Shaping a nanobody against SH3 domain-binding glutamic acid-rich-like protein 2

How does a binder grip a surface made largely of loops? This site on SH3 domain-binding glutamic acid-rich-like protein 2 mixes greasy, polar and charged groups, and burying a polar group costs energy unless a new partner replaces the water it loses.

The target sequence is: MVIRVFIASSSGFVAIKKKQQDVVRFLEANKIEFEEVDITMSEEQRQWMYKNVPPEKKPTQGNPLPPQIFNGDRYCGDYDSFFESKESNTVFSFLGLKPRLASKAEP

The starting nanobody is: EVQLVESGGGLVQPGGSLTLSCAASGFTFSDYDMAWYRQAPGKKRELVAFILKDGLPFYMDSVKGRFTISRDNAKNSVYLQMNSLRAEDTAVYYCAANEPGTKRLSWGQGTLVTVSS

Every structure and outcome here is a computer prediction, with nothing measured in a lab. Each variant is made from and compared with the parent, the best design so far. Mutations are always in the binder, whose variable loops are CDR1, CDR2 and CDR3, and numbering runs sequentially along each chain.

1. Do L56Y and F58L, which add one aromatic ring to CDR2 and remove another, improve affinity? No, predicted affinity drops. Neither the starting design nor this variant can be placed reliably on the target, so contacts cannot explain why.

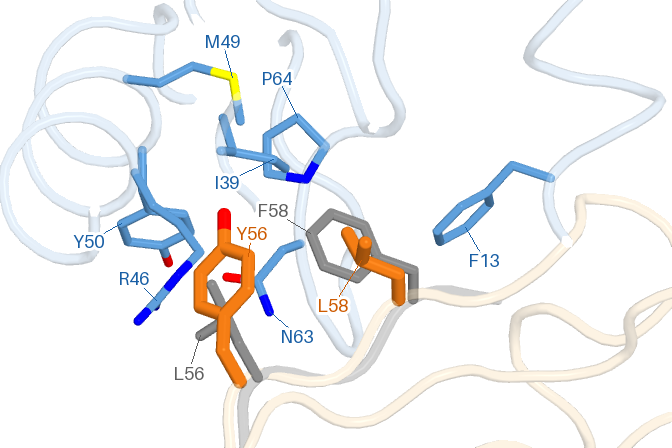
L56Y and F58L, with old side chains gray, new ones orange and target residues, including I39, R46 and N63, blue. The close-ups each come from a single predicted structure, whose polar contacts are dashed; only those that persist from model to model count as bonds in the text.

2. What effect does L52Y, a larger, aromatic side chain in CDR2, have on affinity? Computed affinity decreases. The binding orientation remains uncertain, leaving the cause open.

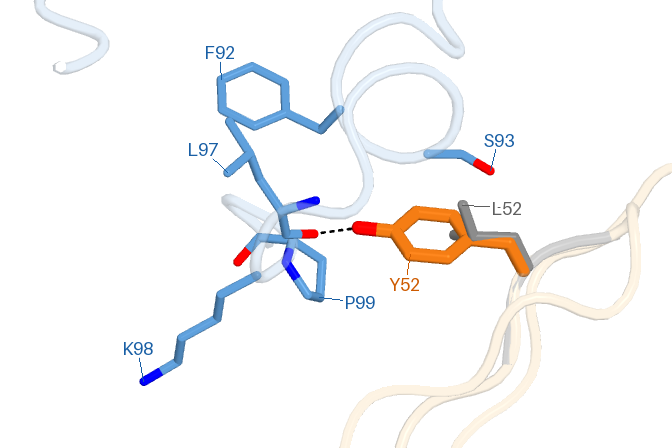
L52Y with target F92, L97 and P99, the old binder laid onto the new pose.

3. Does binding drop when N98E adds a negative charge to CDR3 and R104S removes a positive one? No, it is predicted to hold about steady. There is still no dependable interface to inspect, and neither mutation is kept.

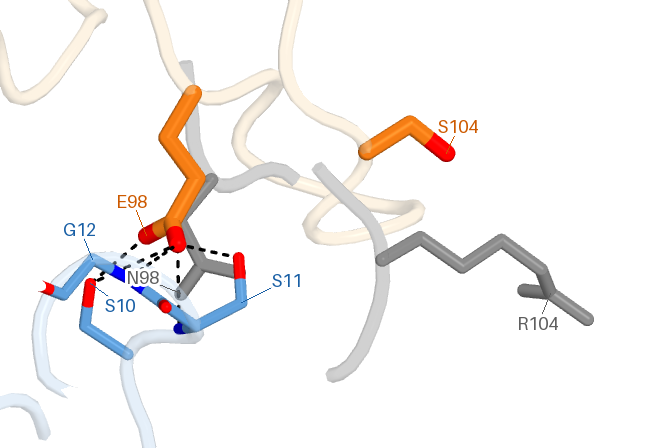
N98E and R104S with target S10, S11 and G12.

4. Does F58L alone, in CDR2, improve affinity? No, modelled affinity drops. Although its contacts are unknown, losing this ring is a setback by itself, which may account for the first variant's result.

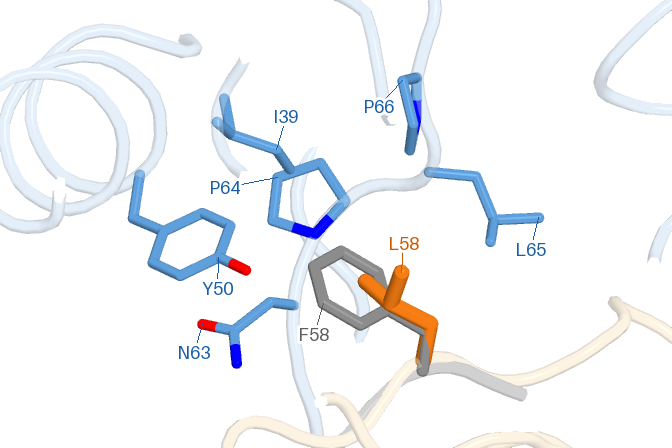
F58L with target I39, N63, L65 and P66.

5. How does affinity respond to F58T in CDR2 together with K103D in CDR3? It is predicted to decrease. With no trustworthy placement, the only clue is that F58 has again lost its ring, and this pair cannot separate the two mutations.

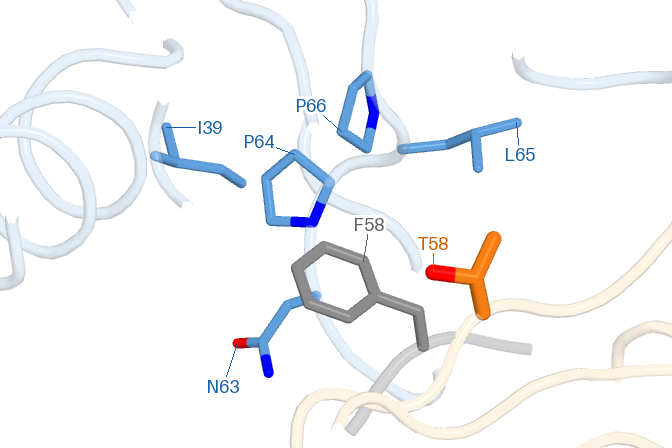
F58T with target I39, N63, L65 and P66.

6. Does binding drop with F50R and L52F, which bring a charge and a relocated ring to CDR2? Yes, computed binding drops. The geometry is too uncertain to blame either mutation.

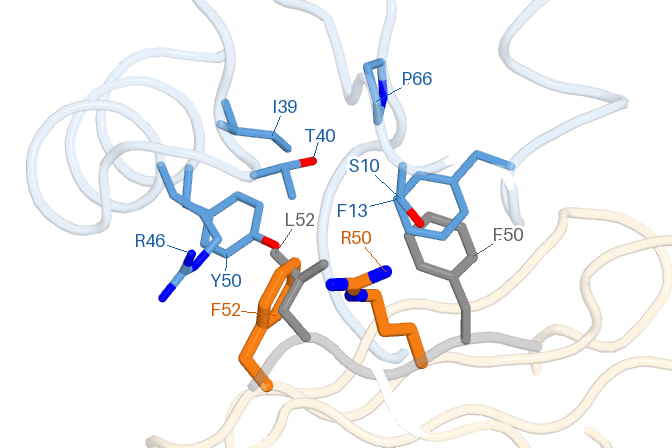
F50R and L52F with target S10, F13 and I39.

7. Can L52Y improve affinity when its CDR2 neighbor is shortened by K53S? No, predicted affinity falls, again without a settled orientation. Every variant with a ring at position 52 has lost ground, suggesting that leucine suits it better.

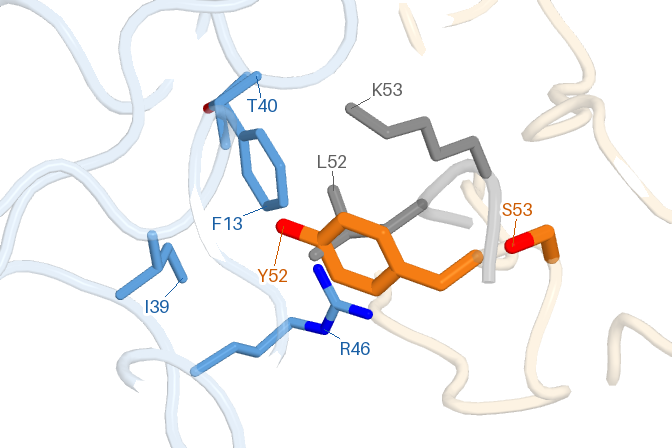
L52Y and K53S with target F13, I39, T40 and R46.

8. What does the CDR3 charge reversal K103D do by itself? Predicted affinity increases, and this variant becomes the parent. The binder now has a credible placement, with D103 against target S11. An acid plausibly suits this area better than lysine because target K17 is positive. The result also points to F58T as the liability in variant 5.

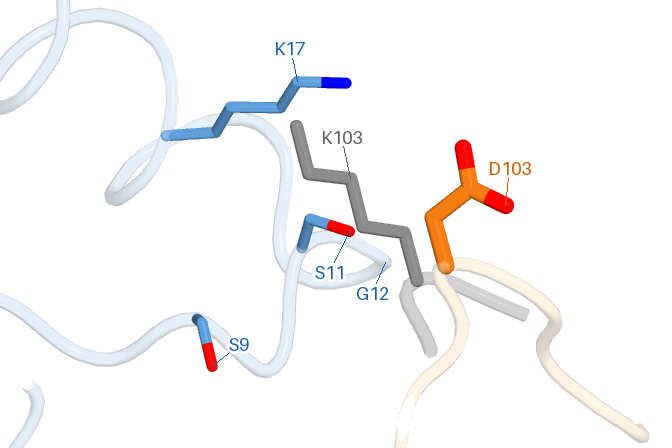
K103D with target S11, G12 and K17.

9. P57 in CDR2 hydrogen-bonds through its backbone to target N63. Does binding drop with P57R? No, predicted binding climbs sharply, and the mutation is carried forward. The bonds to target N63 persist, and binder T102 gains a backbone hydrogen bond to target S11, while binder L56 and Y59 lose contact with target N63 and G62, respectively. Removing proline's constraint may let the loop settle better, but the contacts do not clearly explain so large a gain.

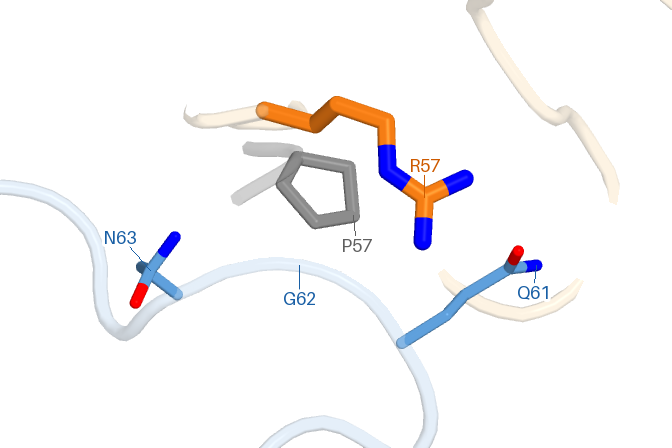
P57R with target Q61, G62 and N63.

10. L56 in CDR2 rests against target I39 and R46. Does L56Q improve affinity? No, modelled affinity drops steeply, and the binder's placement becomes uncertain. A polar amide is probably a poor substitute for leucine against isoleucine and the hydrocarbon stretch of arginine.

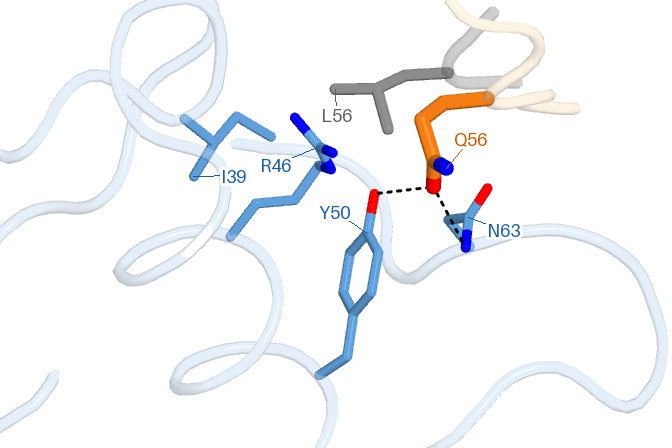
L56Q with target I39, R46, Y50 and N63.

11. In the parent, D103 in CDR3 forms a salt bridge with target K17. What is the effect of D103L? Computed affinity decreases greatly. Leucine touches target G12 and K17 but cannot pair with a charge. Since aspartate beats both lysine and leucine, its negative charge is probably what matters.

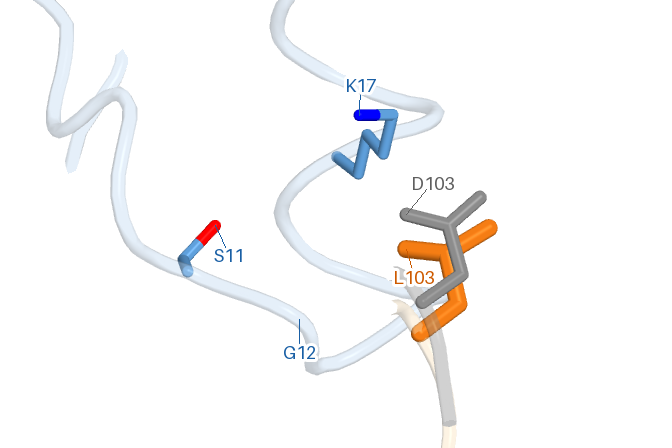
D103L with target S11, G12 and K17.

12. F50 in CDR2 nestles against target F13, I16 and L65, while L105 in CDR3 meets target G12 and F13. Does binding drop with F50W and L105K? Yes, predicted binding drops heavily, and no reliable arrangement remains. Tryptophan may crowd this hydrophobic patch, or lysine may bring an unpaired charge into it.

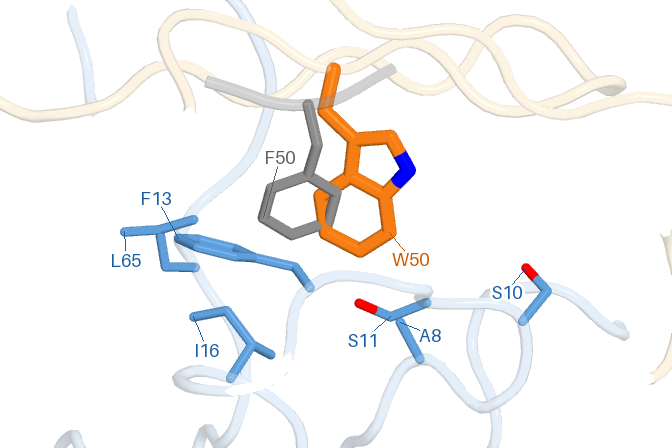
F50W with target F13, I16 and L65.

13. D33 in CDR1 touches target F13, and Y59 in CDR2 touches target Q61. Do D33N and Y59M improve affinity? Yes, predicted affinity improves, and both join the parent. Both contacts survive, and N33 adds hydrogen bonds to the backbone of target S10 and S11. Binder T68 and N98 lose hydrogen bonds to target Q61 and G12, respectively. Asparagine can donate hydrogen bonds where aspartate normally cannot, which may help, but neither mutation is tested alone.

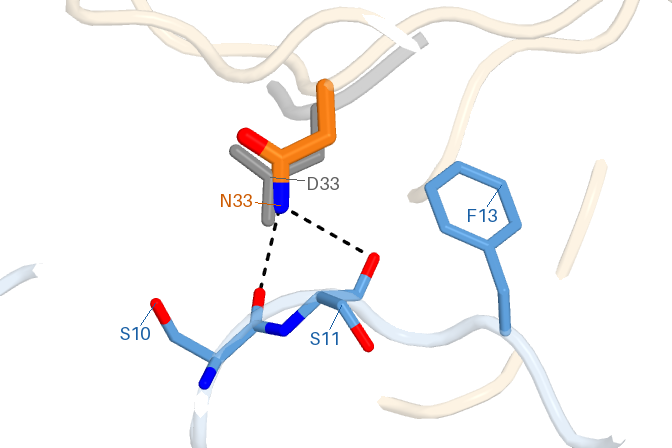
D33N with target S10, S11 and F13.

14. A35 in CDR1 lies against target F13. How does A35W affect affinity? Modelled affinity decreases sharply, and the binder no longer docks convincingly. The likely reason is that a space suited to a methyl group cannot hold both tryptophan and the target's ring.

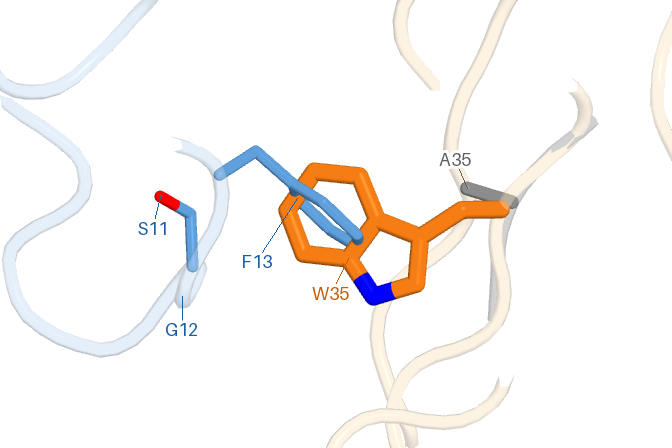
A35W with target S11, G12 and F13, the variant laid onto the earlier design's pose.

15. In CDR2, L56 now contacts target R46, and M59 contacts target Q61. Does binding drop with L56W and M59L? Yes, computed binding drops a long way. W56 spreads across target R46, Q47, Y50 and N63, while L59 only grazes target Q61, G62 and L65. Binder D54 gains a salt bridge with target R46, and binder T68 replaces R57 in hydrogen-bonding to target Q61. The added contacts may come at the expense of the loop's fit, though either mutation could be responsible.

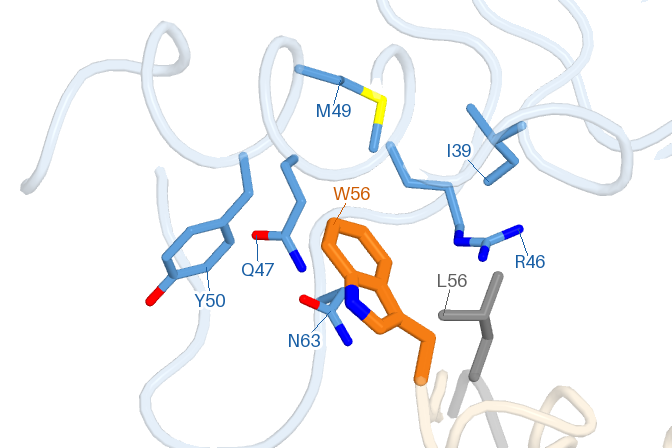
L56W with target R46, Q47, Y50 and N63.

16. D31 in CDR1 makes no lasting contact with the target. Does D31S improve affinity? No, predicted affinity is essentially steady, and the parent stays. Serine finds no regular partner either, so this position probably lies outside the interface.

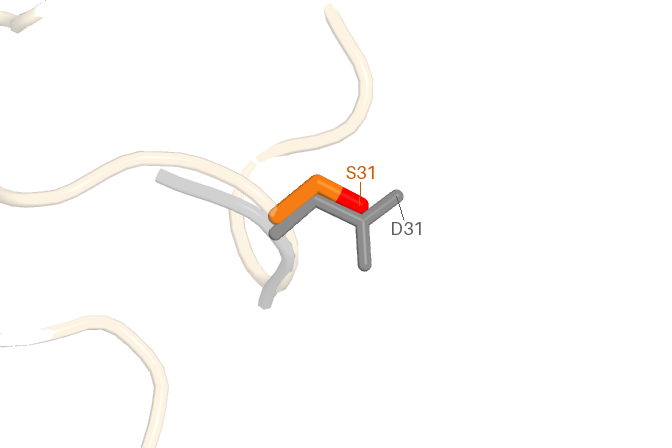
D31S, with no target residue near enough to draw.

17. F58 in CDR2 sits among target I39, N63, L65 and P66. What does adding a hydroxyl through F58Y do? Expected affinity decreases greatly. The ring loses target I39 and picks up P64. Binder D54 gains a salt bridge with target R46, while binder R57 loses its hydrogen bond to target Q61. The hydroxyl probably fits this largely nonpolar spot poorly and shifts the ring. With the leucine and threonine results, this suggests a specific preference for phenylalanine.

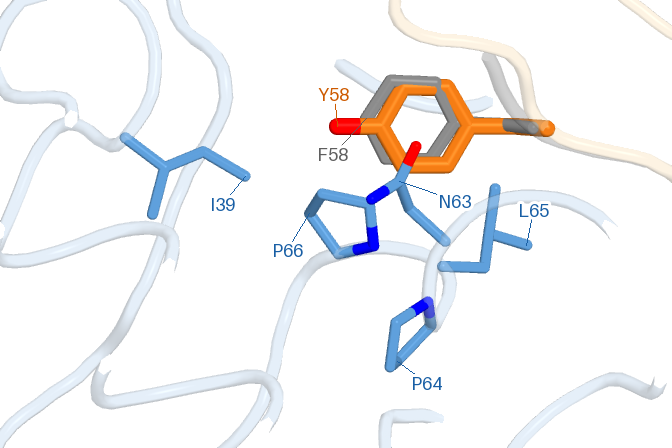
F58Y with target I39, N63, P64, L65 and P66.

18. In CDR3, T102 brushes target G12, and L105 leans on target F13. Does binding drop with T102S and L105T? Yes, predicted binding drops. S102 makes a backbone hydrogen bond to target S11, which binder N98 now also touches, but T105 leaves target F13 and only skims G12. Lost hydrophobic cover may outweigh those gains, although the two mutations are not separated.

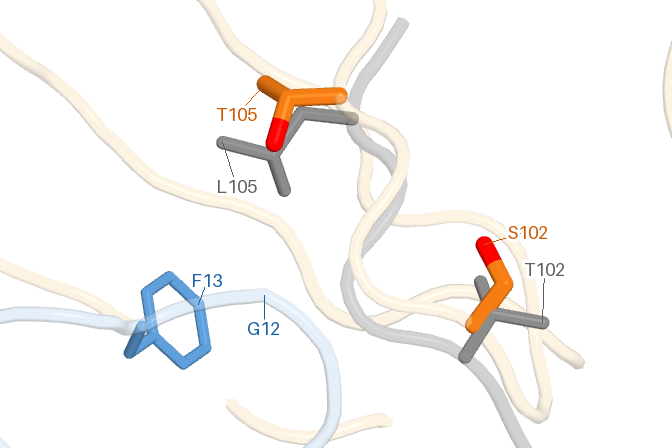
T102S and L105T with target G12 and F13.

The best design overall is variant 13, carrying D33N, P57R, Y59M and K103D. It has a confidently modelled interface and is predicted to bind far better than the start.

Its sequence is: EVQLVESGGGLVQPGGSLTLSCAASGFTFSDYNMAWYRQAPGKKRELVAFILKDGLRFMMDSVKGRFTISRDNAKNSVYLQMNSLRAEDTAVYYCAANEPGTDRLSWGQGTLVTVSS

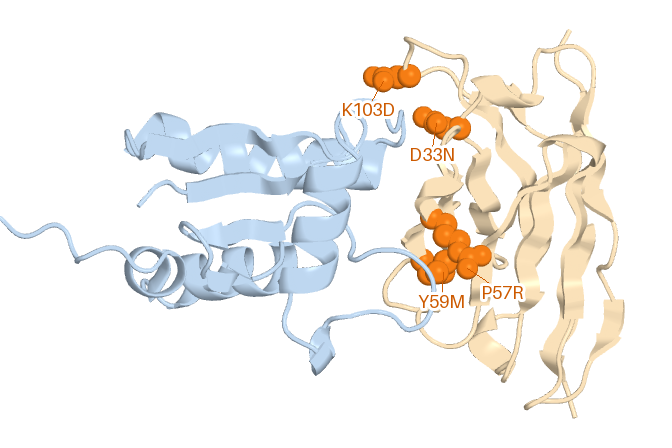
The final complex, with the target pale blue, the binder pale orange and side chains that differ from the start as orange spheres.

What does this target want from a binder? The predictions favor a close-fitting enclosure for target F13, built from binder N33, A35, Y37, F50, N98 and L105, with position 35 small and positions 50 and 105 probably best left as phenylalanine and leucine. Beside it, they favor phenylalanine at 58 against target I39, L65 and P66, and leucine at 56 against target R46.

Around this core, they favor an acid at binder position 103 facing target K17, and arginine over proline at 57, where the backbone pairs with target N63. Asparagine at 33, bonding to the target backbone, and methionine at 59, against target Q61, are supported only as a pair.

They argue against added bulk at binder position 35, rings at 52, glutamine at 56, shrinking or hydroxylating the side chain at 58, and losing the acid at 103. Tryptophan at 50 or 56 and polar residues at 105 are also suspect, though each appears only alongside another mutation.